# Reading a nanobody interface with aminodeoxychorismate/anthranilate synthase component 2

The starting design was a 124-residue nanobody (VHH) that the model could not place reliably on its target, bacterial aminodeoxychorismate/anthranilate synthase component 2. All structures here were computed, and each outcome came from comparing predicted interfaces, with nothing measured.

Target sequence: MFLLIDNFDSFTFNLVQAFQQLGADPVVIRNDREKVLELAGSGELERVCLSPGPSNPQNAGFCLEFLARLPKEVPVLGVCLGHQTLGHFAGAPVKRAERIMHGKTSEVFHEGQSVFKGLPSPFTVCRYHSLIVPAEKAADRIEVTARTDQGEVMGLQYKDRPWHGVQFHPESILTPEGPKLLQNFLNIKG

Starting design: EVQLVESGGGVVQPGRSLRLSCAASGFTIMLFYMHWVRQAPGKGLEWIGNIDLLGFANYNPSLKSLVTISRDDSTNTLYLQMNSLRAEDTAIYYCARKAIYADSGDDFSEFDYWGKGTLVTVSS

Folding the sequences together gives this model.
């Protein structure tokens, strides 16, 4: 099962549609359903995506409890709020960004790790967030996989499990390379 | 209302063990980084350690062999086990919660809630 935990994303189904166009079939469950916790321990999950959404990680329904129960070998992609949730889970701060972005683009630089494999560096991404995760503050558990030219953290990866986060929106039309990033995630094996 | 209530302090003989509890209410303890801190008479605050969301603890290196931090999520309670107590372990022991946007570290200015503390006196 490919589980997508819905954090009440305002642009409903854009991320689901992006995965469907790549031939994936995510099962969508909202973050406030106890079923997400049941699935974490079920052994049925092949991969997980944590969607964008409002608010902060501590108020993202069952997402943090779900991560605490999920087997570490199950691949995870966190998008925007999902990325911030993964950062918090590792011990990084989740703080107000110096540049608050509302549907604007940035150039993202990376070294081709994991979900960035085969993507140009830099590449254009859509950003829609007021919070950011300086993931280097939890360098014992996670590493930064992408940044803007101003040093803003745009990607993170766990050192001990296939858990990945991106602060930007790969599902947006304003992120033209987004489908390749999502395909890279789908290619990660548990 | 967020509350942290420590218990289990008292007078104990040197060499004995003691387990302190911190009952949390108003929030789910496993969603936050929780810390133990102590203050010996006439001294500043000393960080003992914390516990992460997975239940792994990190310790002040000078205390690492003497203490164990654990958490019971079903009772929303944080614990501090102290072994081989010495007179210098006499202190007020506090549990504290790290602020919602802060990292997991030991910067006391980023602790948003503190318990009232429980006194441990190590004396013959």
């Amino acid at each position: 099962m490919f589980l997508l935990i819905d954090n009440f994303d305002s642009f409903t189904f854009n991320l689901v549609q992006a995965f469907q166009q790549l031939g994936a079939d995510p099962v969508v469950i909202r973050n406030d359903r106890e079923k997400v916790l049941e699935l974490a321990g079920s052994g049925e999950l092949e991969r997980v995506c944590l969607s964008p959404g409002p608010s902060n990680p501590q108020n993202a329904g069952f997402c943090l409890e779900f991560l605490a129960r999920l087997p570490k070998e199950v691949p995870v992609l966190g998008v925007c709020l999902g990325h911030q949730t993964l950062g918090h889970f590792a011990g990084a701060p989740v703080k107000r960004a110096e540049r608050i972005m509302h549907g604007k683009t940035s150039e993202v630089f990376h070294e081709g790790q994991s979900v960035f494999k085969g993507l140009p560096s830099p590449f254009t991404v859509c950003r829609y967030h007021s919070l950011i995760v300086p993931a280097e503050k939890a360098a014992d558990r996670i590493e930064v996989t992408a940044r803007t030219d101003q040093g803003e953290v745009m990607g993170l990866q766990y050192k001990d499990r296939p858990w990945h986060g991106v602060q930007f929106h790969p599902e947006s039309i304003l992120t033209p390379e987004g489908p390749k990033l999502l395909q890279n995630f789908l290619n990660i094996k548990g | 209302e967020v509350q942290l209530v420590e218990s289990g302090g008292g007078v104990v003989q040197p060499g004995r063990s003691l387990r302190l509890s911190c009952a949390a209410s108003g929030f789910t303890i496993m969603l936050f980084y929780m810390h133990w801190v102590r203050q010996a008479p006439g001294k500043g605050l000393e960080w003992i350690g914390n516990i992460d969301l997975l239940g792994f603890a990190n310790y002040n290196p000078s205390l690492k062999s003497l203490v164990t931090i654990s958490r019971d999520d079903s009772t929303n309670t944080l614990y501090l086990q102290m072994n081989s107590l010495r007179a210098e372990d006499t202190a007020i022991y506090y549990c504290a919660r790290k602020a919602i946007y802060a990292d997991s570290g030991d910067d006391f200015s980023e602790f948003d809630y503190w318990g009232k503390g429980t006194l441990v006196t190590v004396s013959s």

Residues are numbered sequentially along each chain, without an antibody numbering scheme. Each variant was built on, and compared with, the best design up to that point, called the working design.

## 1. D52G

Per the model, D52G probably impaired recognition of the target. The substitution removed a carboxylate from CDR2 and gave the backbone more freedom. Neither version had a dependable placement, so the loss could not be traced to a contact. The binder kept D52.

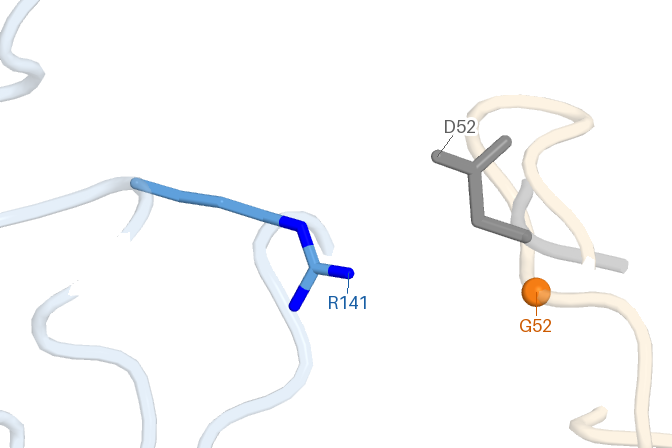
D52G near target R141, with the old side chain in gray, the new one in orange and target residues in blue. These views use one predicted model apiece and draw its polar contacts as dashes; a bond that most other predictions lack is treated as absent in the text.

## 2. Y33F

Y33F came out as a predicted regression from the working design. This CDR1 substitution kept the aromatic ring and removed only its hydroxyl. The binder's position remained uncertain, leaving no contacts to interpret, and the variant was set aside.

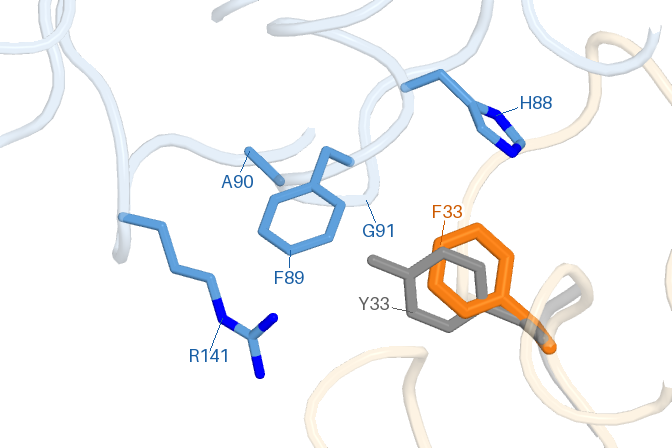
Y33F with target H88, F89, A90, G91 and R141.

## 3. Y33F + I100F

As a variant of the working design, Y33F + I100F was expected to be a weaker binder. Alongside the CDR1 change, it put a flat ring in place of a branched aliphatic side chain in CDR3. Again no trustworthy complex emerged to explain the result, and the starting design stayed in place.

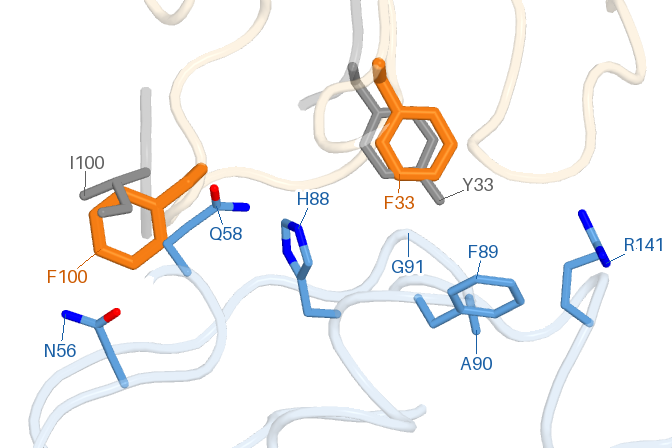
Y33F + I100F with target N56, Q58, H88, F89, G91 and R141.

## 4. L53R

L53R appeared to impair modelled binding to the target. A hydrophobic CDR2 side chain became a long, positively charged one. Arginine is costly to bury without a partner, but with neither version docked convincingly, that was only a possible cause. The binder kept L53.

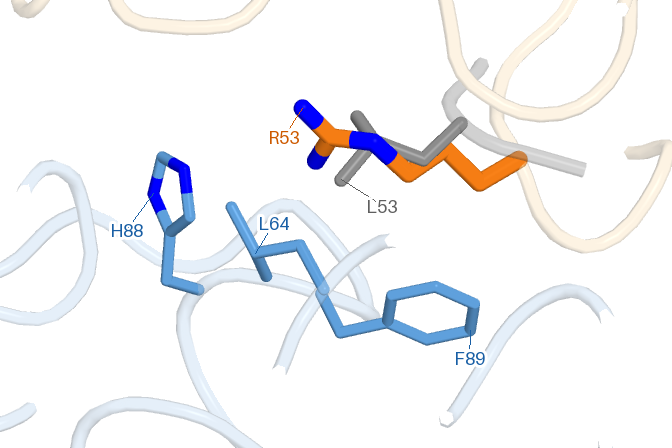
L53R beside target L64, H88 and F89.

## 5. L31T + Y33F

The bottom line on L31T + Y33F was greatly improved predicted binding. Where the parent had no settled placement, this variant took up a well-defined one. Binder T31 rested against target L64 and made a backbone hydrogen bond to target H88, both helix residues. Binder F33 lay against target H88 and the nearby loop residue G91.

Since Y33F alone had been unfavorable, L31T made the difference between those two variants. Plausibly the shorter threonine let CDR1 approach closely enough to hydrogen bond while still offering a methyl group for packing. L31T was never tried alone, so whether F33 helped in this setting remained open. Both substitutions were carried forward.

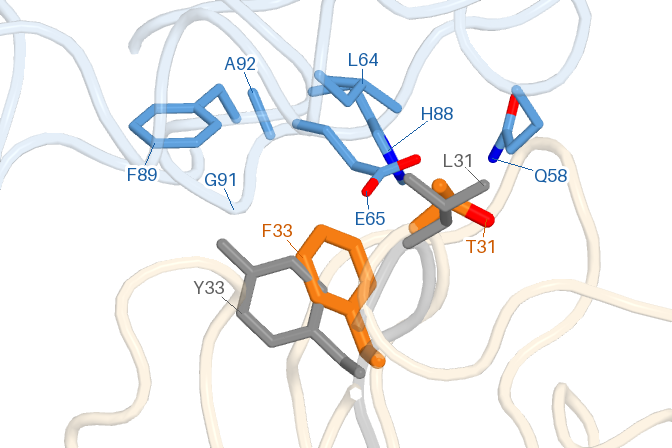
L31T + Y33F with target Q58, L64, E65, H88, F89 and G91.

## 6. L54F + A102G

According to the model, L54F + A102G probably damaged recognition severely. Beforehand, binder L54 had leaned on target F89, while binder A102 only grazed target A92 and P93. Afterward, the complex was no longer predicted with confidence. A rigid ring may have fitted poorly beside target F89, or glycine may have loosened CDR3, but the two effects could not be separated. Neither substitution was kept.

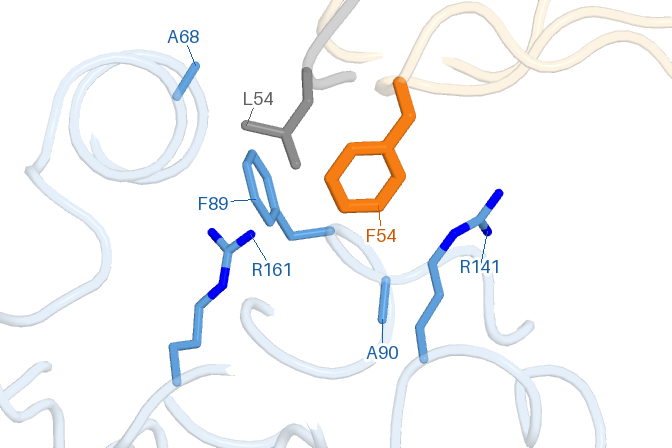
L54F with target A68, F89, A90, R141 and R161.

## 7. L54M

L54M registered as a computed improvement on the working design. Leucine at this CDR2 position had contacted target F89. Methionine kept that contact and also reached target R141 and Y158. Its unbranched, flexible chain probably suited a surface formed by two aromatic rings and an arginine, extending farther than leucine while staying hydrophobic. M54 became part of the working design.

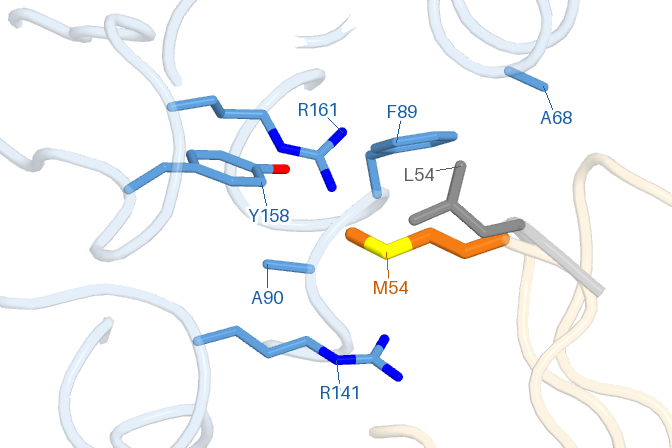
L54M with target A68, F89, R141, Y158 and R161.

## 8. I100Y

I100Y was predicted to make the working design a weaker binder. In CDR3, I100 had sat against target loop residues N56 and Q58, with a backbone hydrogen bond to Q58. Tyrosine still touched both, but its hydrogen bond went to target H88 instead.

Elsewhere, binder T31 lost its own bond to target H88, and binder Y101 lost contact with target V94 and L131. The larger side chain seemed to have been accommodated at the expense of other interactions, and I100 was retained.

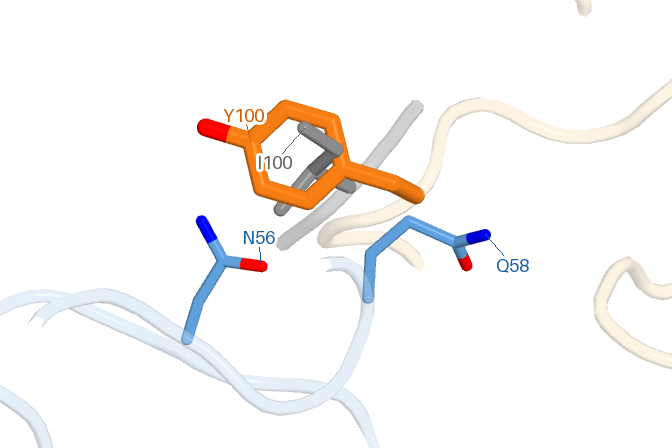
I100Y beside target N56 and Q58.

## 9. D103W

D103W appeared to impair predicted binding sharply. Binder D103 had rested on target P93, whereas the tryptophan variant could not be positioned reliably. Aromatic rings often stack well on proline, but this part of CDR3 may have had room for only a short side chain. Losing the charge could also have mattered. The substitution was dropped.

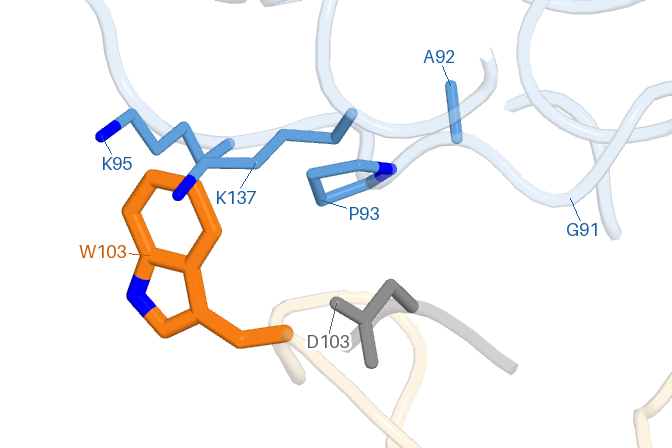
D103W, laid onto the earlier design's pose, with target G91, A92, P93, K95 and K137.

## 10. T31I + Y101E

For T31I + Y101E, the computed verdict was much poorer binding. In the working design, binder T31 had engaged target L64 and H88, and binder Y101 had covered target V94 and L131. With both replaced, the placement became uncertain.

Isoleucine returned a larger hydrophobic residue to position 31, recalling the leucine of the starting design, while glutamate put a charge where a ring had met nonpolar side chains. Either or both could have been responsible, and neither was carried forward.

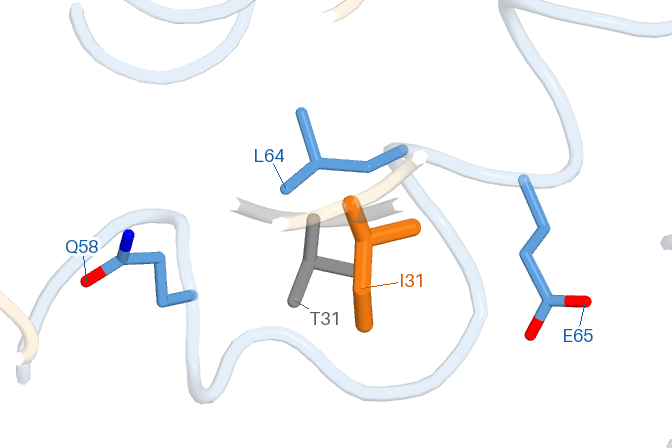
T31I with target Q58, L64 and E65.

## 11. Y101G

Per the model, Y101G probably enhanced recognition of the target. The binder gave up the tyrosine's packing against target V94 and L131, along with the backbone hydrogen bond between its I100 and target Q58. In exchange, G101 formed a main-chain to main-chain hydrogen bond with target V94.

Glycine permits close approach and backbone angles that other residues resist, so CDR3 may have settled against the target loop with less strain. G101 joined the working design.

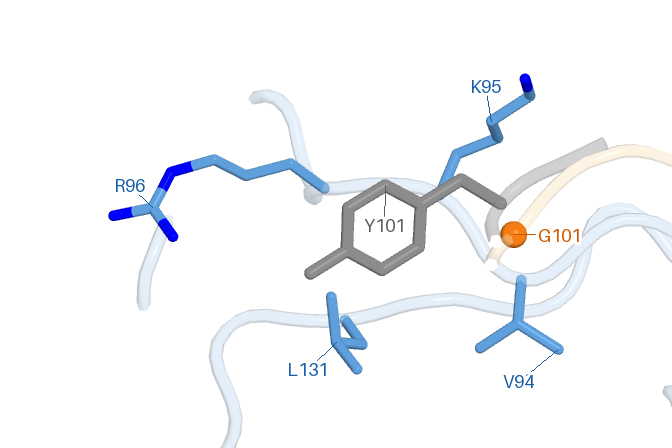
Y101G with target V94, K95, R96 and L131.

## 12. D103E

D103E came out as a large predicted regression from the working design. Glutamate preserved the aspartate's contact with target P93 and even added a salt bridge to target K137, so the contacts did not explain the result. Taken with D103W, it suggested that the short reach of aspartate mattered, since keeping the charge was not enough. The binder kept D103.

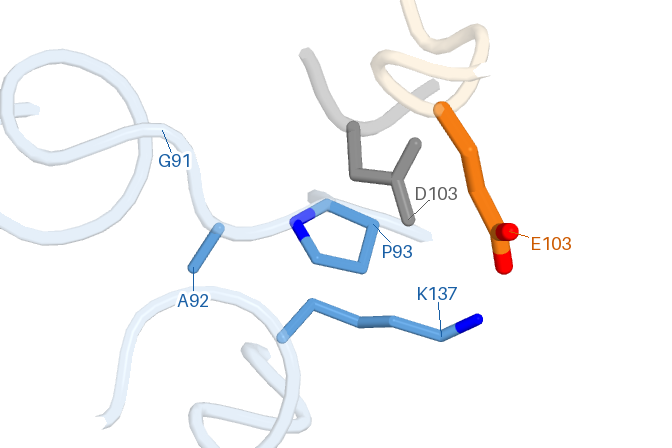
D103E with target G91, A92, P93 and K137.

## 13. G101W

Relative to the working design, G101W was modelled as a far weaker binder. Tryptophan kept the main-chain hydrogen bond to target V94, but its surroundings shifted. Binder M54 gained contact with target A90, and binder I100 recovered its bond to target Q58 while losing contact with target N56. Binder T31 also lost its hydrogen bond to target H88.

The bond to target V94 was evidently insufficient by itself. As with I100Y, added bulk in CDR3 may have disturbed the seating of CDR1. G101 stayed.

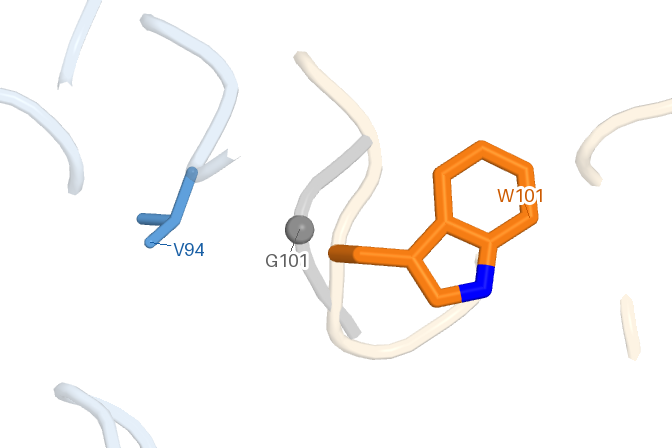
G101W beside target V94.

## 14. S104L + E110D

S104L + E110D appeared to have essentially no effect on predicted binding. Leucine preserved the main-chain hydrogen bond that binder S104 had made with target G91 and added packing against that residue. The shorter D110 lost the salt bridge from binder E110 to target K95 and found no lasting replacement. A gain and a loss may have cancelled, or both may have been minor. The working design was left unchanged.

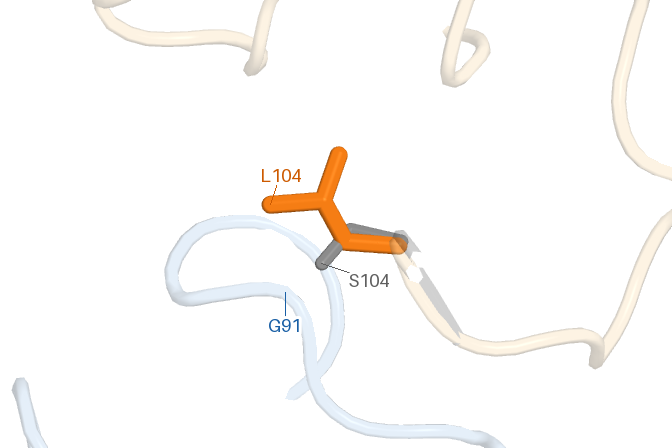
S104L beside target G91.

## 15. M30H + G101V

The bottom line on M30H + G101V was far poorer predicted binding. Binder M30 had lain across target L64 and E65, and binder G101 had bonded to target V94, but the variant had no reliable docking position. Histidine may have matched the helix surface less well than flexible methionine, or the branched valine may have constrained CDR3. Neither was tested alone, and neither was kept.

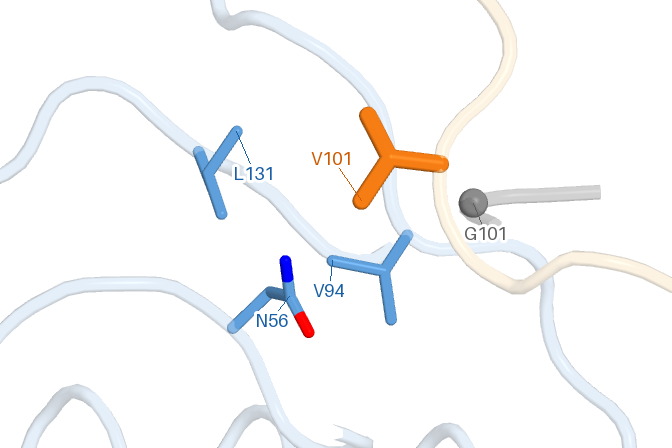
G101V with target N56, V94 and L131.

## The final design and what the target favors

The best design overall was variant 11, carrying L31T + Y33F + L54M + Y101G. It had a confidently modelled interface and was predicted to bind far better than the start.

Final design: EVQLVESGGGVVQPGRSLRLSCAASGFTIMTFFMHWVRQAPGKGLEWIGNIDLMGFANYNPSLKSLVTISRDDSTNTLYLQMNSLRAEDTAIYYCARKAIGADSGDDFSEFDYWGKGTLVTVSS

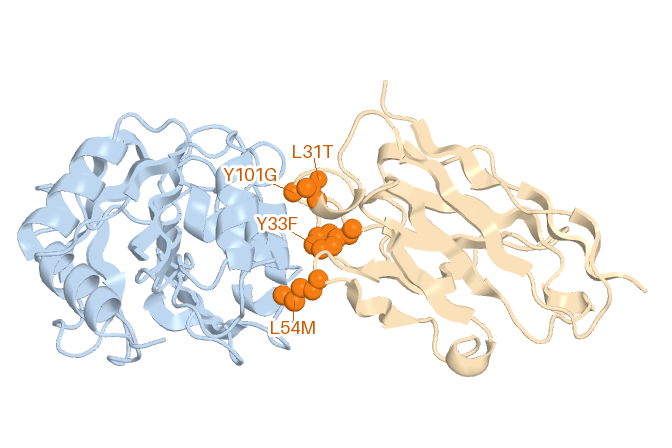
The whole final complex, with the target in pale blue, the binder in pale orange and side chains that differ from the start as orange spheres.

On the target's helical patch, the predictions favored mostly hydrophobic packing around one small polar residue. In CDR1, M30 met target L64 and E65, T31 touched target L64 and hydrogen bonded to H88, and F33 covered target H88 and G91, with F32 reaching target Q58 nearby. In CDR2, L53 contacted target L64 and F89, flexible M54 met target F89 and R141, and acidic D52 formed a salt bridge with that arginine.

Along the target's loops, the predictions favored compact CDR3 side chains and main-chain hydrogen bonds: isoleucine at 100 against target N56 and Q58, glycine at 101 bonded to target V94, and aspartate at 103 on target P93. Binder S104 bonded to target G91 and binder E110 paired with target K95, though these two tolerated being changed together.

The model disfavored tyrosine at binder position 100, large aromatics at 101 and longer side chains at 103. Less certainly, it also disfavored larger hydrophobic residues at 31, glycine at 52 and arginine at 53. Extra contacts did not reliably help, and both docked variants that lost the hydrogen bond between binder T31 and target H88 were predicted to bind more weakly.